Side-chain changes in a nanobody designed against VacJ

The target is VacJ from Burkholderiales: MTDHPRFTLNRSLVVLVPQQPFFEWIMAVDIDPVATLTLEHVREDQSVFLVPDDVSTTSEALQWVEQRWRGLFEFMLGEWFDESLWPQTLTLQQFRDWFTVQHHSMVFDMAPDTPIEHEDWEDEDEDDDETGLRHLH

The starting nanobody, numbered sequentially rather than by an antibody scheme, is: EVQLVESGGGLVQPGGSLTLSCAASGSSRRIWLQAWYRQAPGKKRELVAGIFSNMTTIYADSVKGRFTISRDNAKNSVYLQMNSLRAEDTAVYYCAVKERKDKSKRHWGQGTLVTVSS

A model of the two together, with the target as the first chain:
């Protein structure tokens, strides 16, 4: 282990930076708001996305994101509110207005001796029950 | 579900100090905001202080400079240090959590009574 950046990953990094319309939606639909919340609070401590390293330029990152825009939009909305509070119709133009795409082509691993582990974000999985089993497999 | 365990309430004289604690179950990565609210008799429950997952803090105007919220990530716990207490701070204090997924929901603790009286 070294204290200097040395090892990269076979990934690059994308951030979807919230814009004013996303913040306005949050404030408009939240029935139990944090009264002092600001757009800057919404922008801080955001989820970031590791993408394949063949996404190497800002133009490629924008294309990669827009090919997947609906799933990414739903992820961003769902981090804030349940689907019942989402806009009734989602469009690519809304997505473009609500987020800007930042891309970082280099990601350095400062803990290479510790394996990267993948945890299922949906680990509270909706259905271990018999209802879920009826959607089998 | 997140479960919350509050402690530290009690009787204290005006000008005194008290520390409240709130331990949350589950992964700290799943929590977006931990906060303290209070409700005095006949009044609405109000935000006192909160701490976001990135350690940014918020305070009600009435407590700024007197109360400090802090977080111990290893214990998944938040603390409210209350100094220069006044009779008007007498209330039941509630710990609350909003999760990263679906921030419309808020989880409440059972509350702990703080009485500021001579």
């Amino acid at each position: 282990m070294t204290d200097h950046p040395r090892f990269t990953l076979n990934r690059s990094l994308v951030v979807l930076v919230p814009q004013q319309p996303f913040f306005e939606w949050i404030m408009a639909v939240d029935i139990d708001p944090v009264a002092t919340l600001t757009l800057e609070h919404v922008r801080e401590d955001q989820s970031v996305f590791l993408v394949p390293d063949d996404v190497s330029t800002t133009s490629e990152a924008l294309q990669w994101v827009e090919q997947r825009w609906r799933g990414l939009f739903e992820f961003m909305l769902g981090e804030w509110f349940d689907e019942s509070l989402w806009p009734q119709t989602l469009t690519l133009q809304q997505f473009r207005d609500w987020f800007t795409v930042q891309h970082h082509s280099m990601v350095f691993d400062m803990a290479p001796d510790t394996p990267i582990e993948h945890e299922d974000w949906e680990d509270e999985d909706e259905d271990d029950d018999e209802t879920g089993l009826r959607h089998l497999h | 579900e997140v479960q919350l365990v509050e402690s530290g309430g009690g009787l204290v004289q005006p000008g005194g100090s008290l520390t409240l604690s709130c331990a949350a179950s589950g992964s700290s990565r799943r929590i977006w905001l931990q906060a303290w609210y209070r409700q005095a008799p006949g009044k609405k429950r109000e935000l006192v202080a909160g701490i976001f997952s990135n350690m940014t803090t918020i305070y009600a105007d009435s407590v700024k400079g007197r109360f400090t919220i802090s977080r111990d990530n290893a214990k998944n716990s938040v603390y409210l240090q209350m100094n220069s207490l006044r009779a008007e701070d007498t209330a039941v204090y509630y710990c609350a959590v909003k999760e990263r997924k679906d921030k419309s929901k808020r989880h409440w603790g059972q509350g702990t009574l703080v009485t500021v009286s001579s």

All structures and effects on binding described here are computed predictions, not measurements.

The first variant, R29V+R30E+R100Y, ranks far worse than the starting design. The original arginines all form salt bridges with the target: Arg29 with Glu119, Arg30 with Glu119 and Asp123, and Arg100 with Asp45. The variant cannot be placed reliably, but removing these positive charges and adding a negative one probably suits this acidic surface poorly.

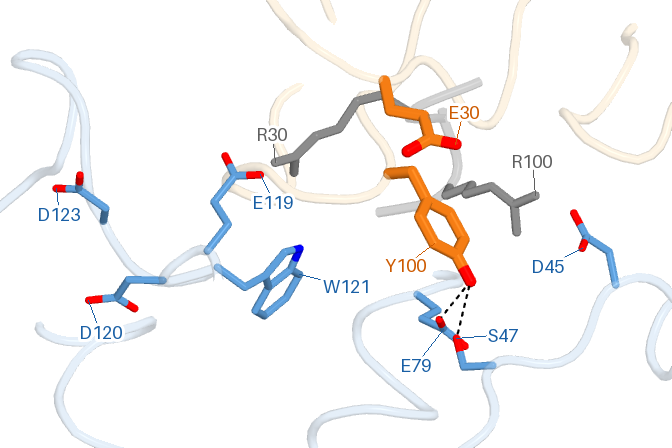
R100Y and R30E near target Asp45, Glu119 and Asp123, with old side chains gray, new ones orange and target residues blue. In every panel, a dashed line is a polar contact in that particular model; some don't hold up in repeat predictions, and the text doesn't count them.

The starting design remains the current lead, and with R100I+K103P its predicted affinity falls steeply. Binder Lys103 packs against target Trp80 and hydrogen-bonds to the backbone of Glu79 and Trp80. The new contacts are uncertain, but proline lacks a backbone amide hydrogen, and isoleucine cannot replace the Arg100 salt bridge.

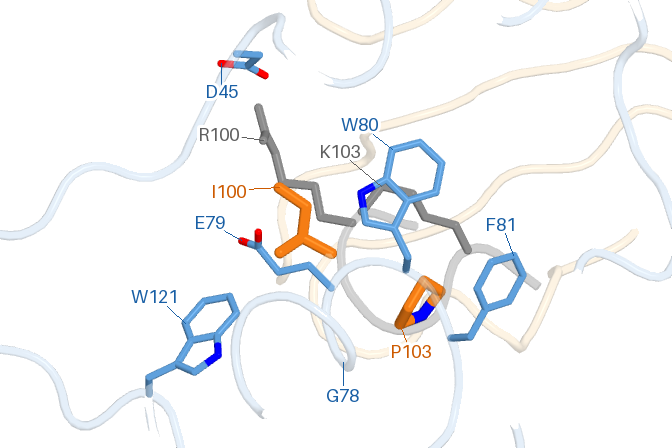
K103P and R100I beside target Asp45, Glu79 and Trp80.

F52Y+R100T+D102N is predicted to diminish binding greatly. In the current lead, Phe52 rests against target Leu37 and His41, while Asp102 makes backbone hydrogen bonds with target Gly78 and Glu79. No dependable complex emerges. Any relief from removing a negative charge near target Asp82 is apparently outweighed.

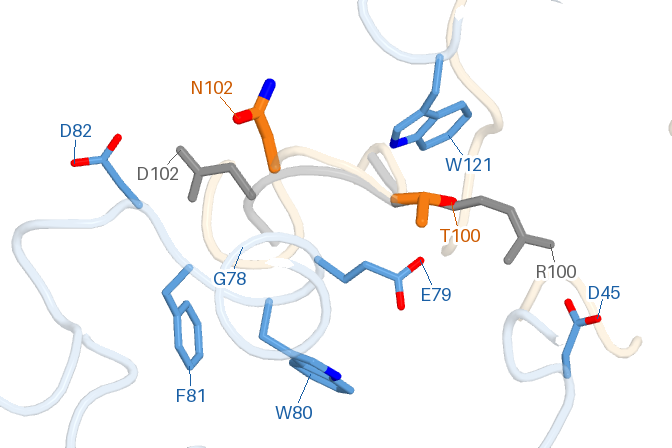
D102N and R100T overlaid on the earlier pose, near target Asp45, Glu79 and Asp82.

R29S+R30Q+L33F ranks worse. Serine and glutamine are polar but cannot form the salt bridges to target Glu119 and Asp123, and phenylalanine enlarges a side chain that only grazes target Val34. Lost charge is a plausible cause, although the variant's placement is unresolved.

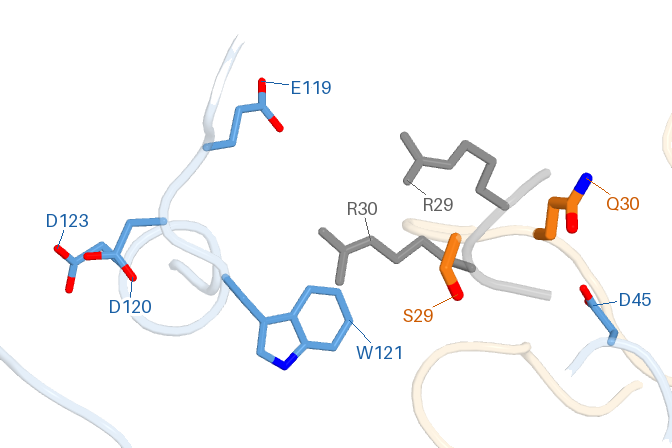
R30Q and R29S near target Glu119, Trp121 and Asp123.

Predicted affinity falls with R29K+S104I. Lysine keeps the charge that pairs with target Glu119, while isoleucine adds branched bulk where binder Ser104 meets target Phe81. Without a trustworthy model, crowding cannot be distinguished from altered salt-bridge geometry.

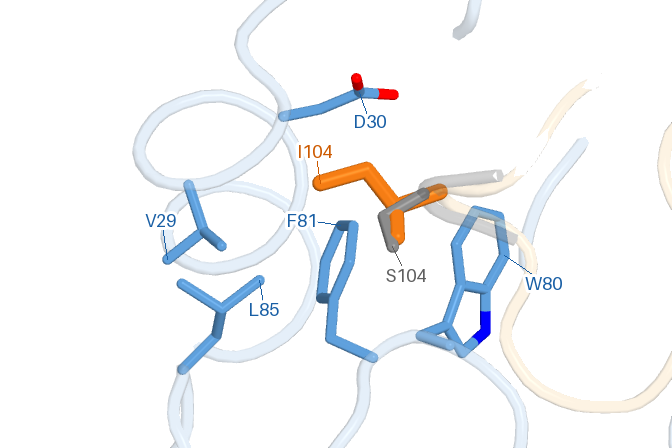
S104I beside target Trp80, Phe81 and Leu85.

L33I+R100W ranks far worse. Binder Leu33 makes little contact, whereas Arg100 both pairs with target Asp45 and lies against Trp121. Tryptophan offers packing surface without charge, which may be insufficient here, though its contacts cannot be established.

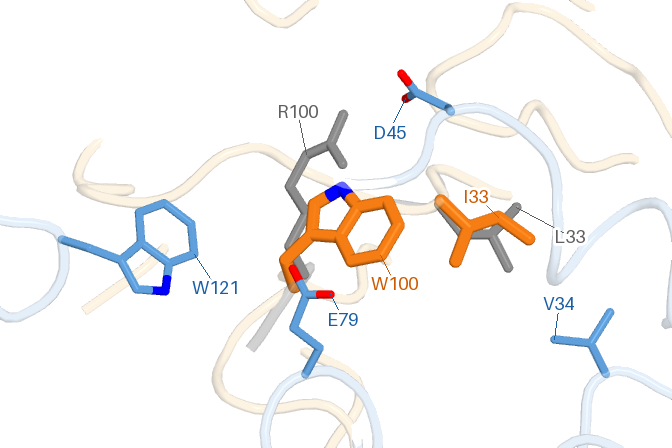
R100W and L33I overlaid on the earlier pose, with target Val34, Asp45 and Trp121.

R30L+T56R+D102S is predicted to diminish binding sharply, and yields no reliable arrangement. It removes the charge of binder Arg30, alters the loop bonded to target Gly78 and Glu79, and replaces the threonine that hydrogen-bonds to target Glu44. Arginine complements glutamate in charge but may be too long for this site.

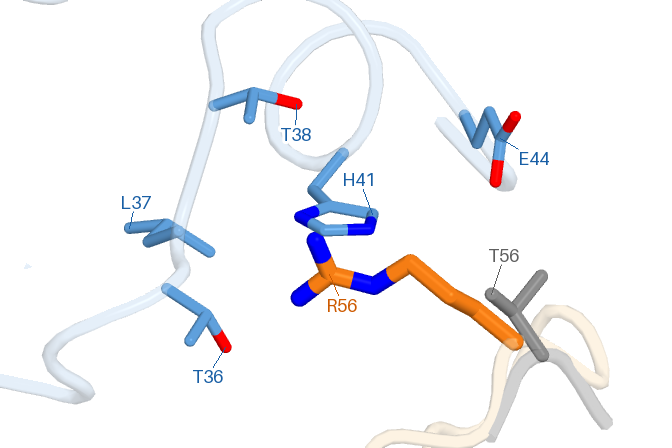
T56R overlaid on the earlier pose, near target His41 and Glu44.

With L33F+K98N, predicted affinity falls a long way. Binder Lys98 reaches the backbone of target Asp32 and lies along Val34. Asparagine may be too short to do so, and phenylalanine may crowd the same valine, but the modelled complex is too uncertain to tell.

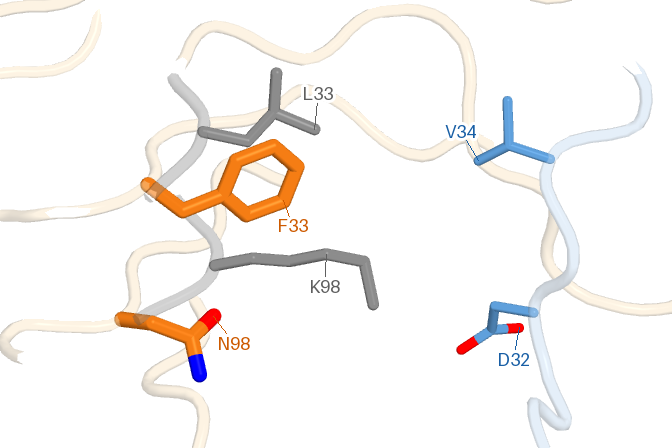
K98N and L33F beside target Asp32 and Val34.

S53I+D102E ranks worse. Isoleucine lacks the hydroxyl of binder Ser53, which hydrogen-bonds to target Asp45, and glutamate retains the negative charge near target Asp82. The missing hydroxyl is one possible explanation, with no firm structure to check it against.

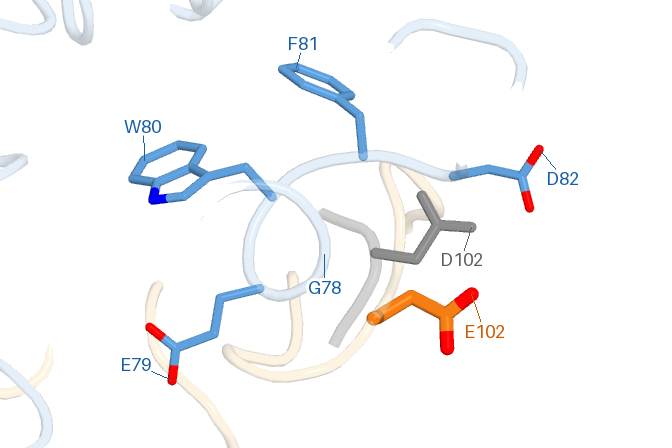
D102E near target Gly78, Glu79 and Asp82.

R30T+S53N is predicted to diminish binding. Threonine has neither the reach nor the charge to bridge target Glu119 and Asp123, and asparagine may fit target Asp45 less well than serine does. Where the new side chains settle is unclear.

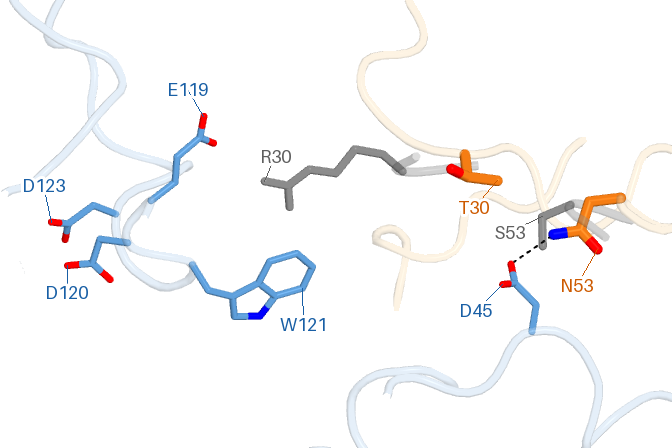
R30T and S53N with target Asp45, Glu119 and Asp123.

R30K+S104R ranks worse, again without a well-defined complex. Binder position 30 stays positive and position 104 becomes so, suggesting that charge alone is not enough. Lysine may not reproduce arginine's contacts, or Arg104 may fit poorly against target Phe81.

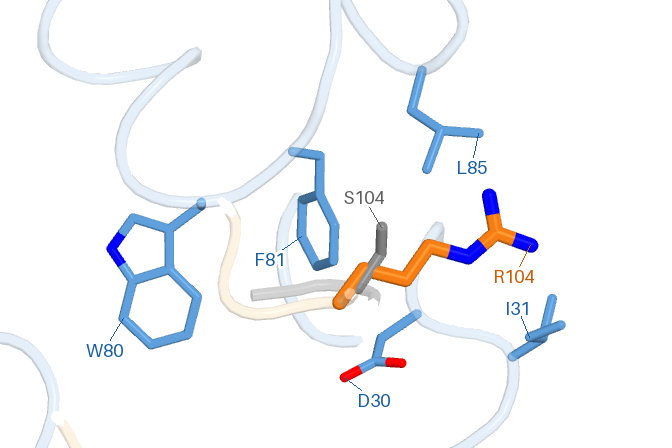
S104R near target Asp30, Trp80 and Phe81.

N54S+T56S+I58V is predicted to boost binding greatly. All three mutations shorten side chains in the binder's CDR2 loop. Ser54 and Ser56 preserve the hydrogen bonds to target Glu44, and position 54 now packs against Glu44 instead of Asp45. Val58, like the isoleucine, only brushes the target, and binder Asp102 stops packing against target Asp82. Smaller residues may let the loop seat more comfortably, but these modest changes do not explain so large a gain. The mutations are carried forward together in the current lead.

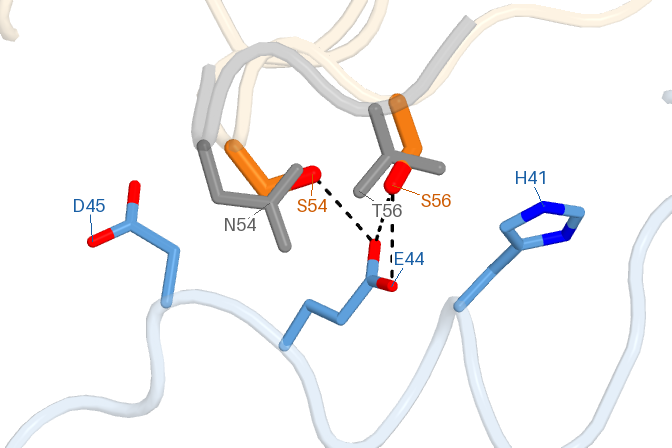
N54S and T56S beside target His41, Glu44 and Asp45.

Predicted affinity rises when F52L+K101H is added, and this variant becomes the current lead. Leu52 maintains the packing against target Leu37 and His41, so an aromatic ring seems unnecessary there. His101 hydrogen-bonds to target Glu79, replacing lysine's contacts with Trp121 and Glu122. As the nanobody shifts, its Arg30 leaves target Trp121 and gains a salt bridge to Glu124, and its framework Tyr37 engages target Asp32. The benefit could come from either mutation, perhaps through this repositioning.

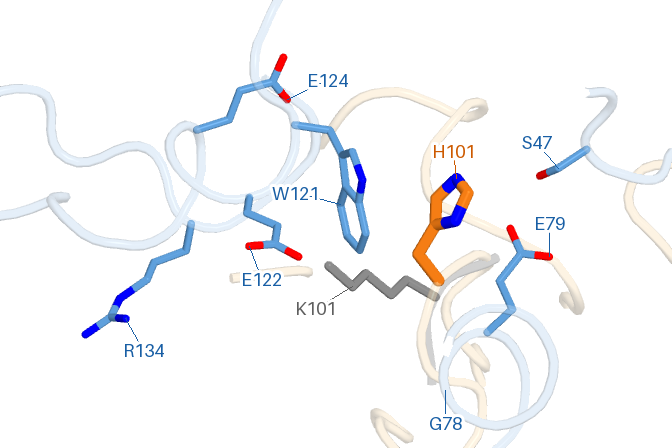
K101H near target Glu79, Trp121 and Glu122.

G26Q+R100V+S104A ranks worse than the current lead. Binder position 26 makes no lasting contact before or after. Val100 loses the salt bridge to target Asp45, and Ala104 still touches target Phe81 but lacks serine's hydrogen bonds to the Trp80 and Asp82 backbone. The binder moves, its Arg30 trading target Glu124 for Asp45, which apparently does not compensate.

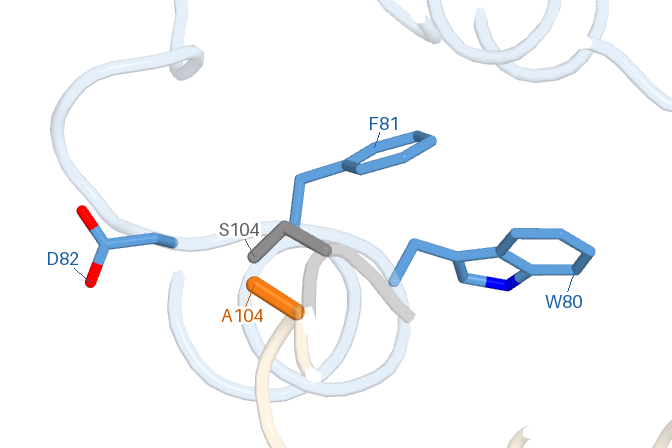
S104A beside target Trp80, Phe81 and Asp82.

V58L+R100I+H101G is predicted to diminish binding. Leu58 packs against target His41, whereas valine in the current lead meets Val34. Ile100 and Gly101 give up the polar bonds to target Asp45 and Glu79. In the shifted complex, binder Trp32 also leaves target Val34, and these losses seem to outweigh a new salt bridge from binder Arg45 to target Asp32.

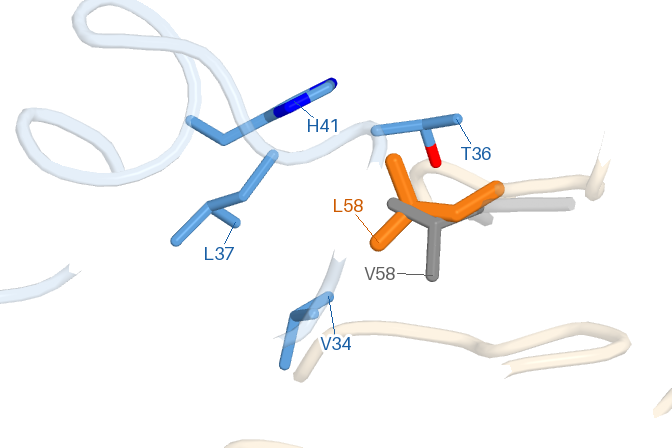
V58L among target Val34, Thr36 and His41.

With S54R+Y59R+K103W, predicted affinity falls sharply. Arg54 loses the hydrogen bond to target Glu44, and Arg59 the backbone bond to target Thr36. Trp103 packs broadly against target Asp30, Leu37, Trp80 and Phe81, but the binder shifts and its Trp32 parts from target Val34 and Leu37. The new tryptophan may be competing with the existing one for the same hydrophobic patch.

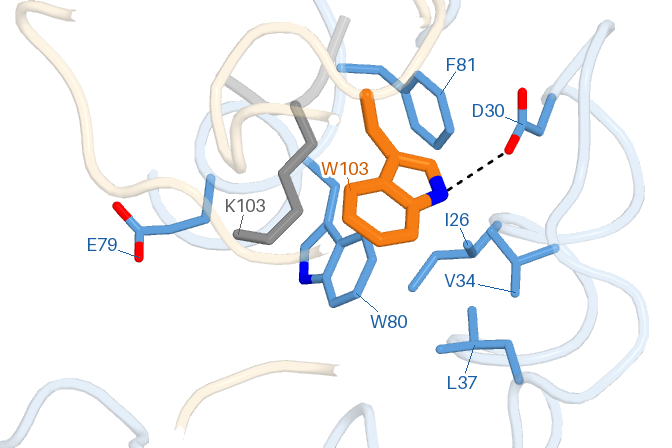
K103W among target Asp30, Leu37, Trp80 and Phe81.

S56Y+R100N+S104L ranks far worse. Bulky residues replace the serines that bond to target Glu44 and to the Trp80 and Asp82 backbone, while asparagine removes the charge facing target Asp45. Crowding and lost attraction are both plausible, but the variant cannot be positioned with confidence.

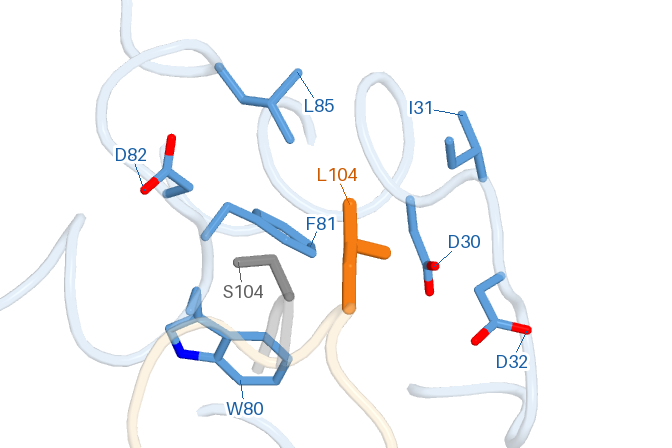
S104L near target Trp80, Phe81 and Asp82.

The best design overall carries F52L+N54S+T56S+I58V+K101H and ranks far better than the start, with a confidently predicted interface: EVQLVESGGGLVQPGGSLTLSCAASGSSRRIWLQAWYRQAPGKKRELVAGILSSMSTVYADSVKGRFTISRDNAKNSVYLQMNSLRAEDTAVYYCAVKERHDKSKRHWGQGTLVTVSS

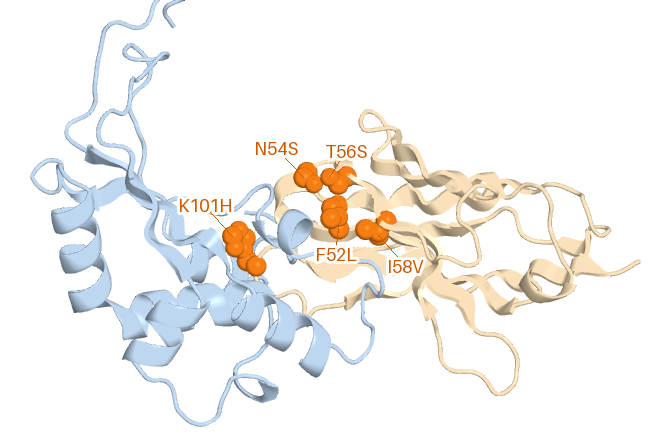
The final complex, with the target pale blue, the binder pale orange and side chains that differ from the start as orange spheres.

The predictions favor a binder that meets VacJ's acidic residues with well-placed positive side chains: Arg30 for target Glu124 and Asp125, Lys98 for Asp30, Arg100 for Asp45 and Arg106 for Asp32. Binder Trp32, Leu47, Leu52 and Val58 supply hydrophobic packing across target Val34, Leu37, His41 and Trp80. Small hydroxyl-bearing residues at binder positions 53, 54 and 56 suit target Glu44 and Asp45. In CDR3, His101 offers target Glu79 a hydrogen bond, and binder residues 102 to 104 pair with the target backbone at Glu79 and Trp80.

The predictions disfavor variants that replace binder Arg30, Lys98, Arg100 or Ser104, enlarge the CDR2 serines, or put proline or tryptophan at position 103. Because every mutation arrives alongside others, these are patterns rather than isolated effects. Together they favor keeping the salt bridges and CDR3 backbone pairing, with compact side chains in CDR2.